# Designing a minibinder against a diguanylate cyclase

A tyrosine sits on one of the target's helices, near a stretch of methionine, valine and leucine side chains. This surface belongs to a diguanylate cyclase from Rhodospirillales, and an 89-residue minibinder meets it with its first and third helices.

Target sequence, possibly one domain of the protein: MKPEEVFASLTAFQQGLAGHFDWLHRWYQAVLNRQDGVKFPDPAACACPFDQWHKNAGGTPFADFPDFAQLAAEHDEVHDKAAQLSGRAQAGLTVTTSDYETLMMSVLSFGATAQSLEREVWKALATVDPLTGLSNRQSMRTHLMGERDRAIRQKLPLSLALADIDHFKKINDGFGHSQGDKVLRAVAAVLKATVRPYDVVYRYGGEEFLLCLPGTNAENGALVLERIRAAIAALELTDDRGTPIPVTATFGIAEINADLSVDDAIELADRALYDGKLGGRNKVVITA

Starting binder: MKKKERIEELIKRVERIMDKILSYLKKFFDIDDDDEKEMTDELDEIKDPFKKKIDDDMSDEELDKLFFQVLVKLEKAYYNFLNRKRKKR

Co-folded model of the target and the binder:
Amino acid sequence: MKPEEVFASLTAFQQGLAGHFDWLHRWYQAVLNRQDGVKFPDPAACACPFDQWHKNAGGTPFADFPDFAQLAAEHDEVHDKAAQLSGRAQAGLTVTTSDYETLMMSVLSFGATAQSLEREVWKALATVDPLTGLSNRQSMRTHLMGERDRAIRQKLPLSLALADIDHFKKINDGFGHSQGDKVLRAVAAVLKATVRPYDVVYRYGGEEFLLCLPGTNAENGALVLERIRAAIAALELTDDRGTPIPVTATFGIAEINADLSVDDAIELADRALYDGKLGGRNKVVITA
Amino acid sequence: MKKKERIEELIKRVERIMDKILSYLKKFFDIDDDDEKEMTDELDEIKDPFKKKIDDDMSDEELDKLFFQVLVKLEKAYYNFLNRKRKKR
Repeated sequence: MKPEEVFASLTAFQQGLAGHFDWLHRWYQAVLNRQDGVKFPDPAACACPFDQWHKNAGGTPFADFPDFAQLAAEHDEVHDKAAQLSGRAQAGLTVTTSDYETLMMSVLSFGATAQSLEREVWKALATVDPLTGLSNRQSMRTHLMGERDRAIRQKLPLSLALADIDHFKKINDGFGHSQGDKVLRAVAAVLKATVRPYDVVYRYGGEEFLLCLPGTNAENGALVLERIRAAIAALELTDDRGTPIPVTATFGIAEINADLSVDDAIELADRALYDGKLGGRNKVVITA
Repeated sequence: MKKKERIEELIKRVERIMDKILSYLKKFFDIDDDDEKEMTDELDEIKDPFKKKIDDDMSDEELDKLFFQVLVKLEKAYYNFLNRKRKKR
């Protein structure tokens, strides 16, 4: 999904909310001025701006969250309550302070759900790397600590690996950042296609990736990484003129056990990665 | 029915709404103690004039109108807080 499409959906969301709150403000003014013959706004007029946003939002990130459906339900509740009170007032019946407070609580709940939904969309965007589609670094540590705790409880191995694209600065300098982005996407695709469903790949840095391999010791993890390494080395990437862009990556792997924290395991994997770079790159190195 | 009891009830309703507003704001924002104090002070600036304007001689209609005006101000303050915090990020 393109960033401008995400920002456009957020803008449309804000515009739908603004239309709803403008209608609601006019409804409140009618309550305050009903003795002066001020008319309540048409209930259907508010429904159009928000309903139009909601109808068009089905293909946006908002639709992926349960708060999306809840927001529409709460919008309907606000409208239903306001319409009931408007009908009573137009029939010459009393609108009590209790009736008004009840509507106000629905209004507050709608606003809270709107904020929750927007926050969920922003959080999801912040936890996924937009270039590669991999998980980003933001929540990685919490997830890895949970996987470590599970592995210890179940007495199963767990390995962490760091990967770095060899000579990535030279790729950017020689082929441009657009081609560097192509390389990042291609490497990410190999990582995702090769790991198992319960393995997790993170974009750890600009050209660095972290792999979490549950149920996997360092030796078996190195076999997985060797398949990845070979697949990356076999990529047939070219620039716009058909010039080959050779790509390799170097990997360091460490096993977590009861004696190592997540940070300790990352540091060990990083040392193994560094040794691999000194040793000629394009290889998998297991921590000693 | 009694005027004093009705006045106390309306004040409690205002305070309940203020508590709900603060609860939602704290839930959705990483607000520190200074932010919470600022928001509480702004809500109190709406509540305190309401409490001061109440007079035992006011009609029920006058009390209801004052209560409606306070709730409209609280709703506007809530919406303004949501917009202000969104833009700070």

All structures and outcomes here are computed, so experiments might tell a different story. Each trial makes substitutions in the parent, meaning the best binder so far.

## Trial 1: Position 82

Changing binder leucine 82 to tyrosine makes predicted binding much stronger, and the variant becomes the parent. Both side chains lie against the target's Gln115, so the local contact does not explain the gain.

Farther along the third helix, binder Lys65 gains a hydrogen bond to the backbone of target Leu32, while binder Phe68 leaves target Thr96 and Thr97 for Tyr28. The larger ring may change how the whole helix sits.

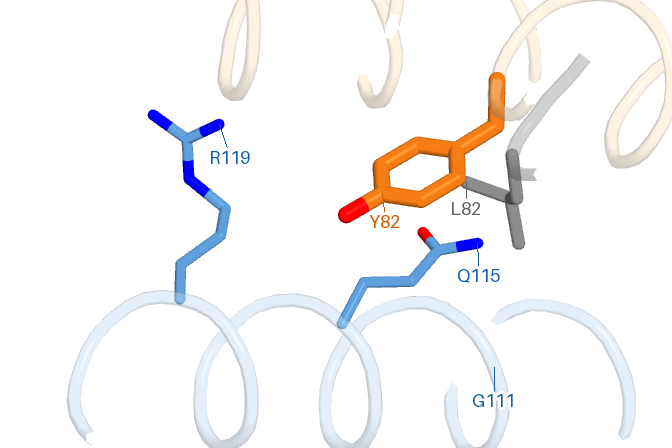
Leucine 82 to tyrosine, with the old side chain gray, the new one orange, and target Gly111, Gln115 and Arg119 blue. In every panel, a dashed line is a polar contact in that particular model; a bond that most other predictions lack is treated as absent in the text.

## Trial 2: Position 75

With glutamate 75 changed to methionine, the binder comes out far behind in the prediction, and the parent stays. Glu75 rests on target Met104, Val107 and Leu108. Methionine keeps Met104 but trades the others for Leu24 and Tyr28, and binder Lys65 loses its hold on target Leu32.

Although methionine looks suited to nonpolar neighbors, it seems to favor a poorer arrangement.

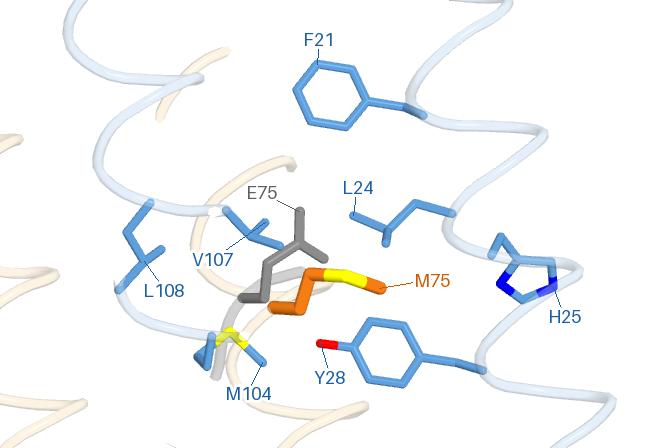
Glutamate 75 to methionine, with target Leu24, Tyr28, Met104, Val107 and Leu108.

## Trial 3: Position 17

Substituting isoleucine 17 to arginine is predicted to destabilize the complex severely, and the change is dropped. In the parent, this first-helix residue touches target Met105. The variant has no reliable modelled placement, but a long, charged side chain plausibly fits badly in this largely nonpolar spot.

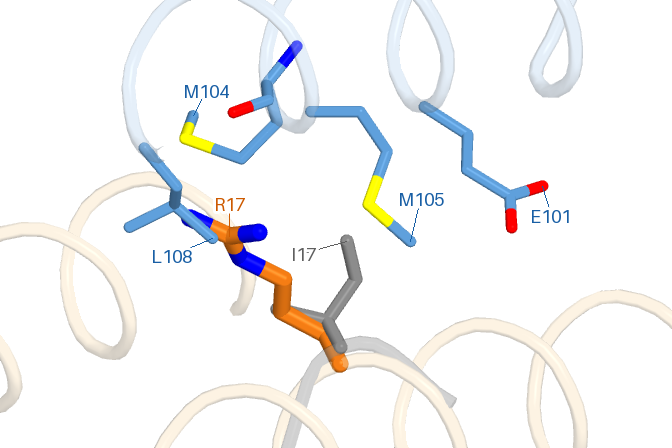
Isoleucine 17 to arginine, overlaid on the parent's pose, with target Glu101, Met104, Met105 and Leu108.

## Trial 4: Position 24

Tyrosine 24 to valine leaves predicted binding about the same, so the parent is retained. On the first helix, the tyrosine spans target Leu108, Ser109 and Ala112, whereas valine reaches only Ala112.

Elsewhere, binder Lys20 picks up target Leu108, and binder Arg13 and Lys65 lose hydrogen bonds. The ring appears dispensable, perhaps because neighbors partly compensate.

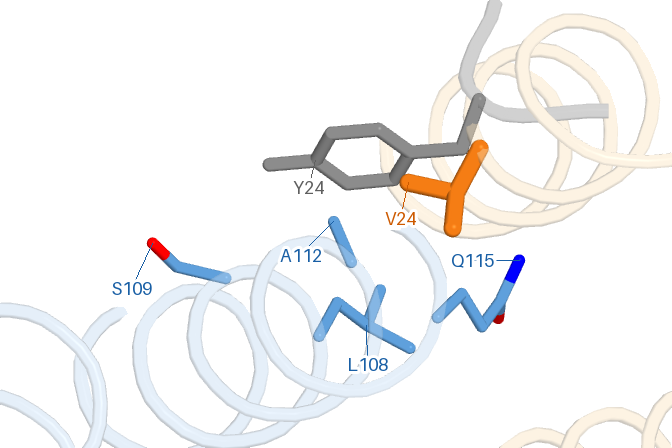
Tyrosine 24 to valine, with target Leu108, Ser109 and Ala112.

## Trial 5: Positions 13, 24 and 71

This trial combines arginine 13 to histidine, tyrosine 24 to lysine and leucine 71 to proline. The predicted effect is strongly negative, and none is kept.

The variant's position on the target is uncertain. In the parent, binder Arg13 forms a hydrogen bond with target Thr97 and a salt bridge with Glu101, while binder Leu71 lies on target Tyr100 and Met104. Histidine could lose that bridge, lysine brings charge near target Leu108, and proline tends to break helices. Their effects cannot be separated.

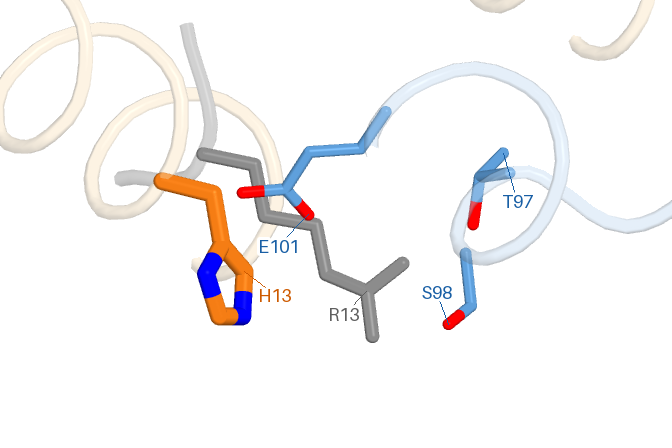
Arginine 13 to histidine, overlaid on the parent's pose, with target Thr97, Ser98 and Glu101.

## Trial 6: Position 71

A binder with leucine 71 changed to arginine is predicted to bind far worse, and the parent stands. No dependable pose emerges. Leucine offers a compact hydrocarbon surface to target Tyr100 and Met104, and burying a charge there would probably be costly.

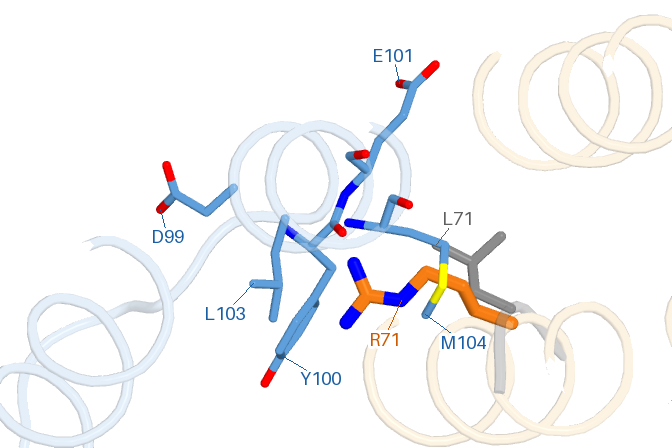
Leucine 71 to arginine, overlaid on the parent's pose, with target Tyr100, Leu103 and Met104.

## Trial 7: Positions 17, 68 and 71

Together, isoleucine 17 to threonine, phenylalanine 68 to glutamine and leucine 71 to methionine make predicted binding much weaker. All are discarded.

The parent's Phe68 nestles among target Tyr28, Val31, Leu32 and Tyr100. Making binder positions 17 and 68 polar may weaken the packing of both helices, but without a trustworthy pose or separate tests, no single substitution can be blamed.

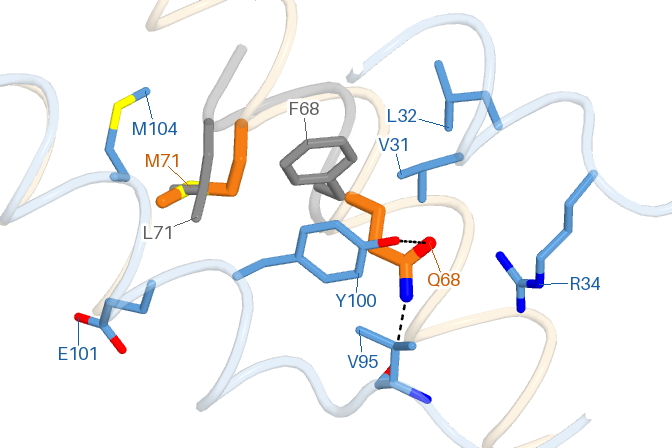
Phenylalanine 68 to glutamine and leucine 71 to methionine, with target Val31, Leu32, Tyr100 and Met104.

## Trial 8: Positions 67, 68 and 86

Phenylalanine 67 to valine, phenylalanine 68 to leucine and arginine 86 to lysine put the variant well behind in the prediction, so the parent remains.

Binder Val67 still meets target Thr97. Binder Leu68 keeps target Val31, Leu32 and Tyr100 but loses Tyr28. Binder Lys86 only grazes target Glu118, with which arginine forms a salt bridge. Each side chain shrinks, and any or all of them could contribute.

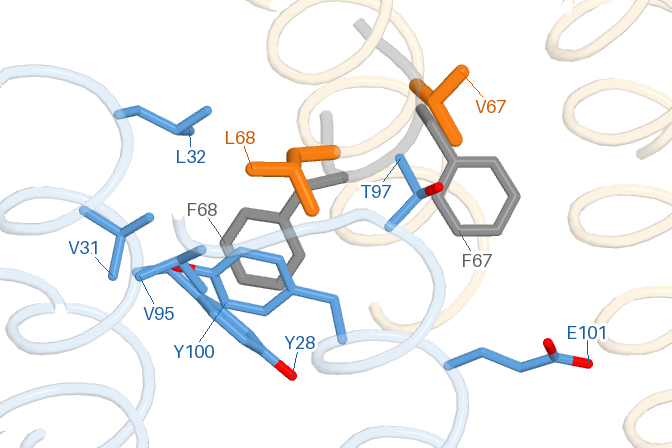
Phenylalanine 68 to leucine and phenylalanine 67 to valine, with target Tyr28, Val31, Leu32, Thr97 and Tyr100.

## Trial 9: Position 17

Changing isoleucine 17 to valine is predicted to stabilize the complex, and this variant becomes the parent. Isoleucine presses on target Met105, while valine merely brushes Glu101, Met104, Met105 and Leu108. Binder Arg13 also loses its hydrogen bond to target Thr97.

These contacts do not explain the gain. Taken with the arginine result, it suggests that room here is limited.

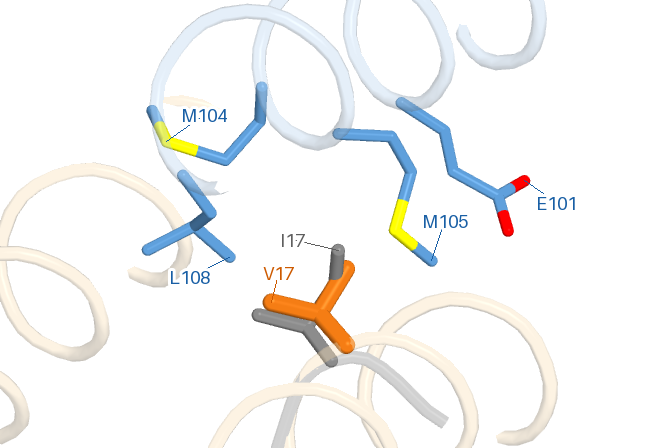
Isoleucine 17 to valine, with target Glu101, Met104, Met105 and Leu108.

## Trial 10: Positions 10, 64 and 72

With leucine 10 to alanine, aspartate 64 to leucine and valine 72 to isoleucine, the binder comes out ahead in the prediction. All three pass into the new parent.

Where binder Asp64 makes only glancing contact, leucine settles against target Val95, Thr96, Thr97 and Tyr100. Binder Ala10 largely lets go of target Thr97, Arg13 regains its hydrogen bond there, and binder Ile72 stays on target Tyr28. Replacing a charge with nonpolar packing at position 64 is a plausible benefit, though it is not tested alone.

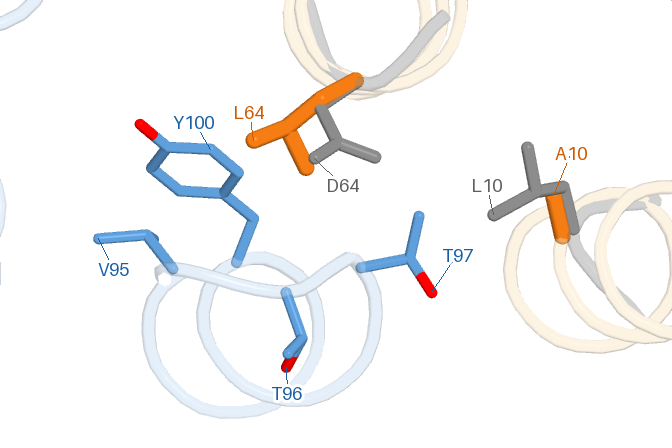
Aspartate 64 to leucine and leucine 10 to alanine, with target Val95, Thr96, Thr97 and Tyr100.

## Trial 11: Positions 16, 82 and 89

For arginine 16 to tyrosine, tyrosine 82 to phenylalanine and arginine 89 to phenylalanine, the predicted effect is negative, and the parent is kept.

Binder Tyr16 touches target Glu101 and Met105 but cannot form arginine's salt bridge to Glu101. Binder Phe82 remains on target Gln115. At the binder's tail, previously without lasting contact, Phe89 reaches target Arg119, while binder Phe28 loses Gln115 and Arg119. The new aromatic contacts may not repay these losses.

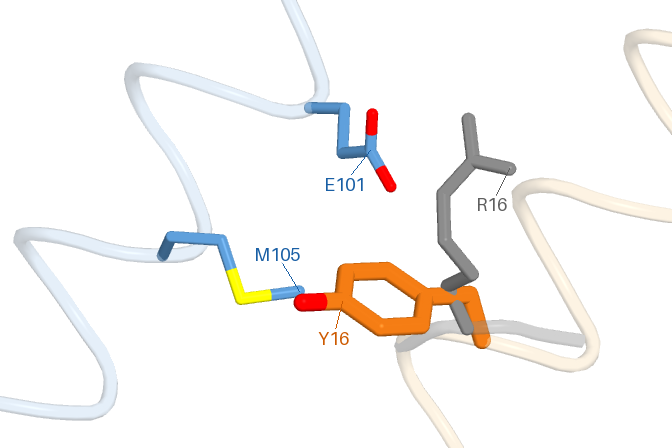
Arginine 16 to tyrosine, with target Glu101 and Met105.

## Trial 12: Position 68

Phenylalanine 68 to leucine makes little difference to predicted binding and is not adopted. Leucine gives up target Trp27 but keeps Tyr28, Val31, Leu32 and Tyr100, and binder Tyr82 gains a hydrogen bond to target Arg119.

A sizeable nonpolar side chain seems sufficient. This hints that trial 8 suffers from its other substitutions, although its parent differs.

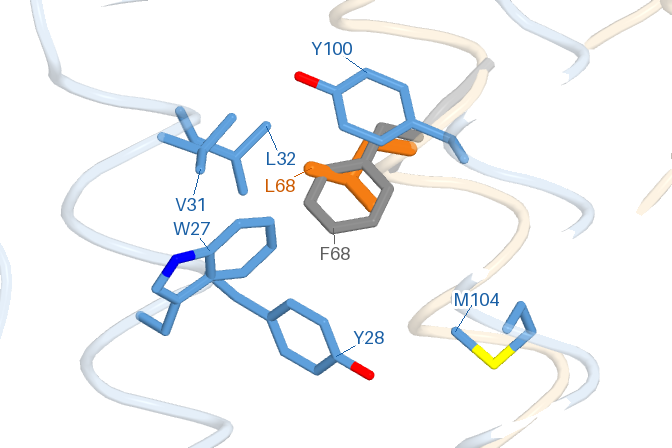
Phenylalanine 68 to leucine, with target Trp27, Tyr28, Val31, Leu32 and Tyr100.

## Trial 13: Position 69

When glutamine 69 changes to asparagine, the prediction is essentially level, and the parent stays. The shorter amide scarcely reaches target Leu32, on which glutamine rests, so that contact probably contributes little.

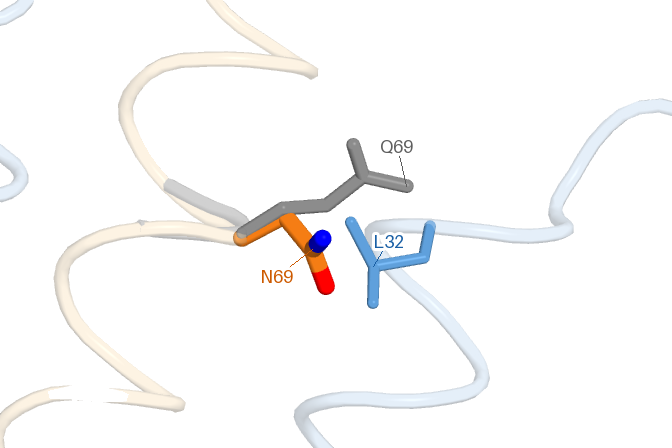
Glutamine 69 to asparagine, with target Leu32.

## Trial 14: Position 24

The variant with tyrosine 24 to aspartate is predicted to bind much worse and is set aside. Like valine in trial 4, aspartate keeps target Ala112 while losing Leu108 and Ser109. Since valine is tolerated in an earlier parent, the likelier problem is a negative charge against this mostly nonpolar patch.

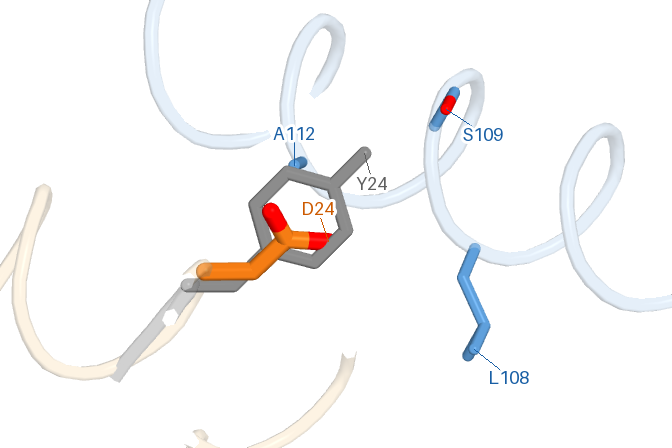
Tyrosine 24 to aspartate, with target Leu108, Ser109 and Ala112.

## What the target wants from a binder

The best design comes from trial 10 and carries Ala10, Val17, Leu64, Ile72 and Tyr82. It is predicted to bind far better than the starting design, with a confidently modelled interface.

Final binder: MKKKERIEEAIKRVERVMDKILSYLKKFFDIDDDDEKEMTDELDEIKDPFKKKIDDDMSDEELLKLFFQVLIKLEKAYYNFYNRKRKKR

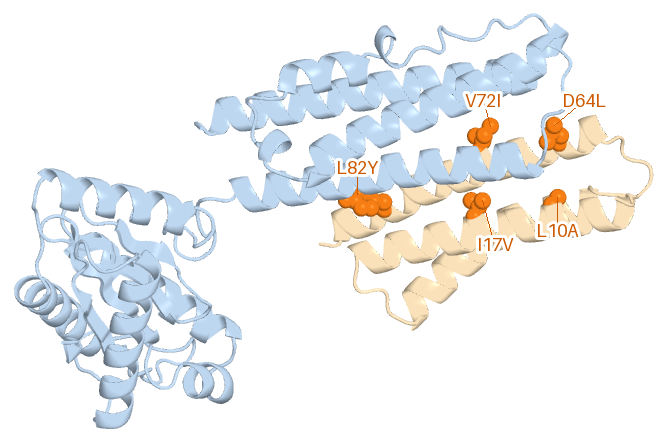
The final complex, with the target pale blue, the binder pale orange, and side chains that differ from the start as orange spheres.

The predictions favor nonpolar packing around the target's Tyr28, Tyr100, Met104 and Leu108. Binder Leu64, Phe67, Phe68, Leu71 and Ile72 supply much of it, with leucine also acceptable at 68. Binder position 17 does best with a small valine, and position 24 accepts tyrosine or valine. Near target Gln115, tyrosine is clearly preferred to leucine at binder position 82.

The favored design also keeps specific polar partners. Binder Arg13 and Arg16 pair with target Glu101, binder Lys65 bonds to the backbone of target Leu32, and binder Glu75 forms a hydrogen bond with target Tyr28.

The predictions argue against arginine at binder positions 17 and 71, aspartate at 24 and methionine at 75. More contact is not always better in these models, and a side chain's size and charge have to suit its particular spot.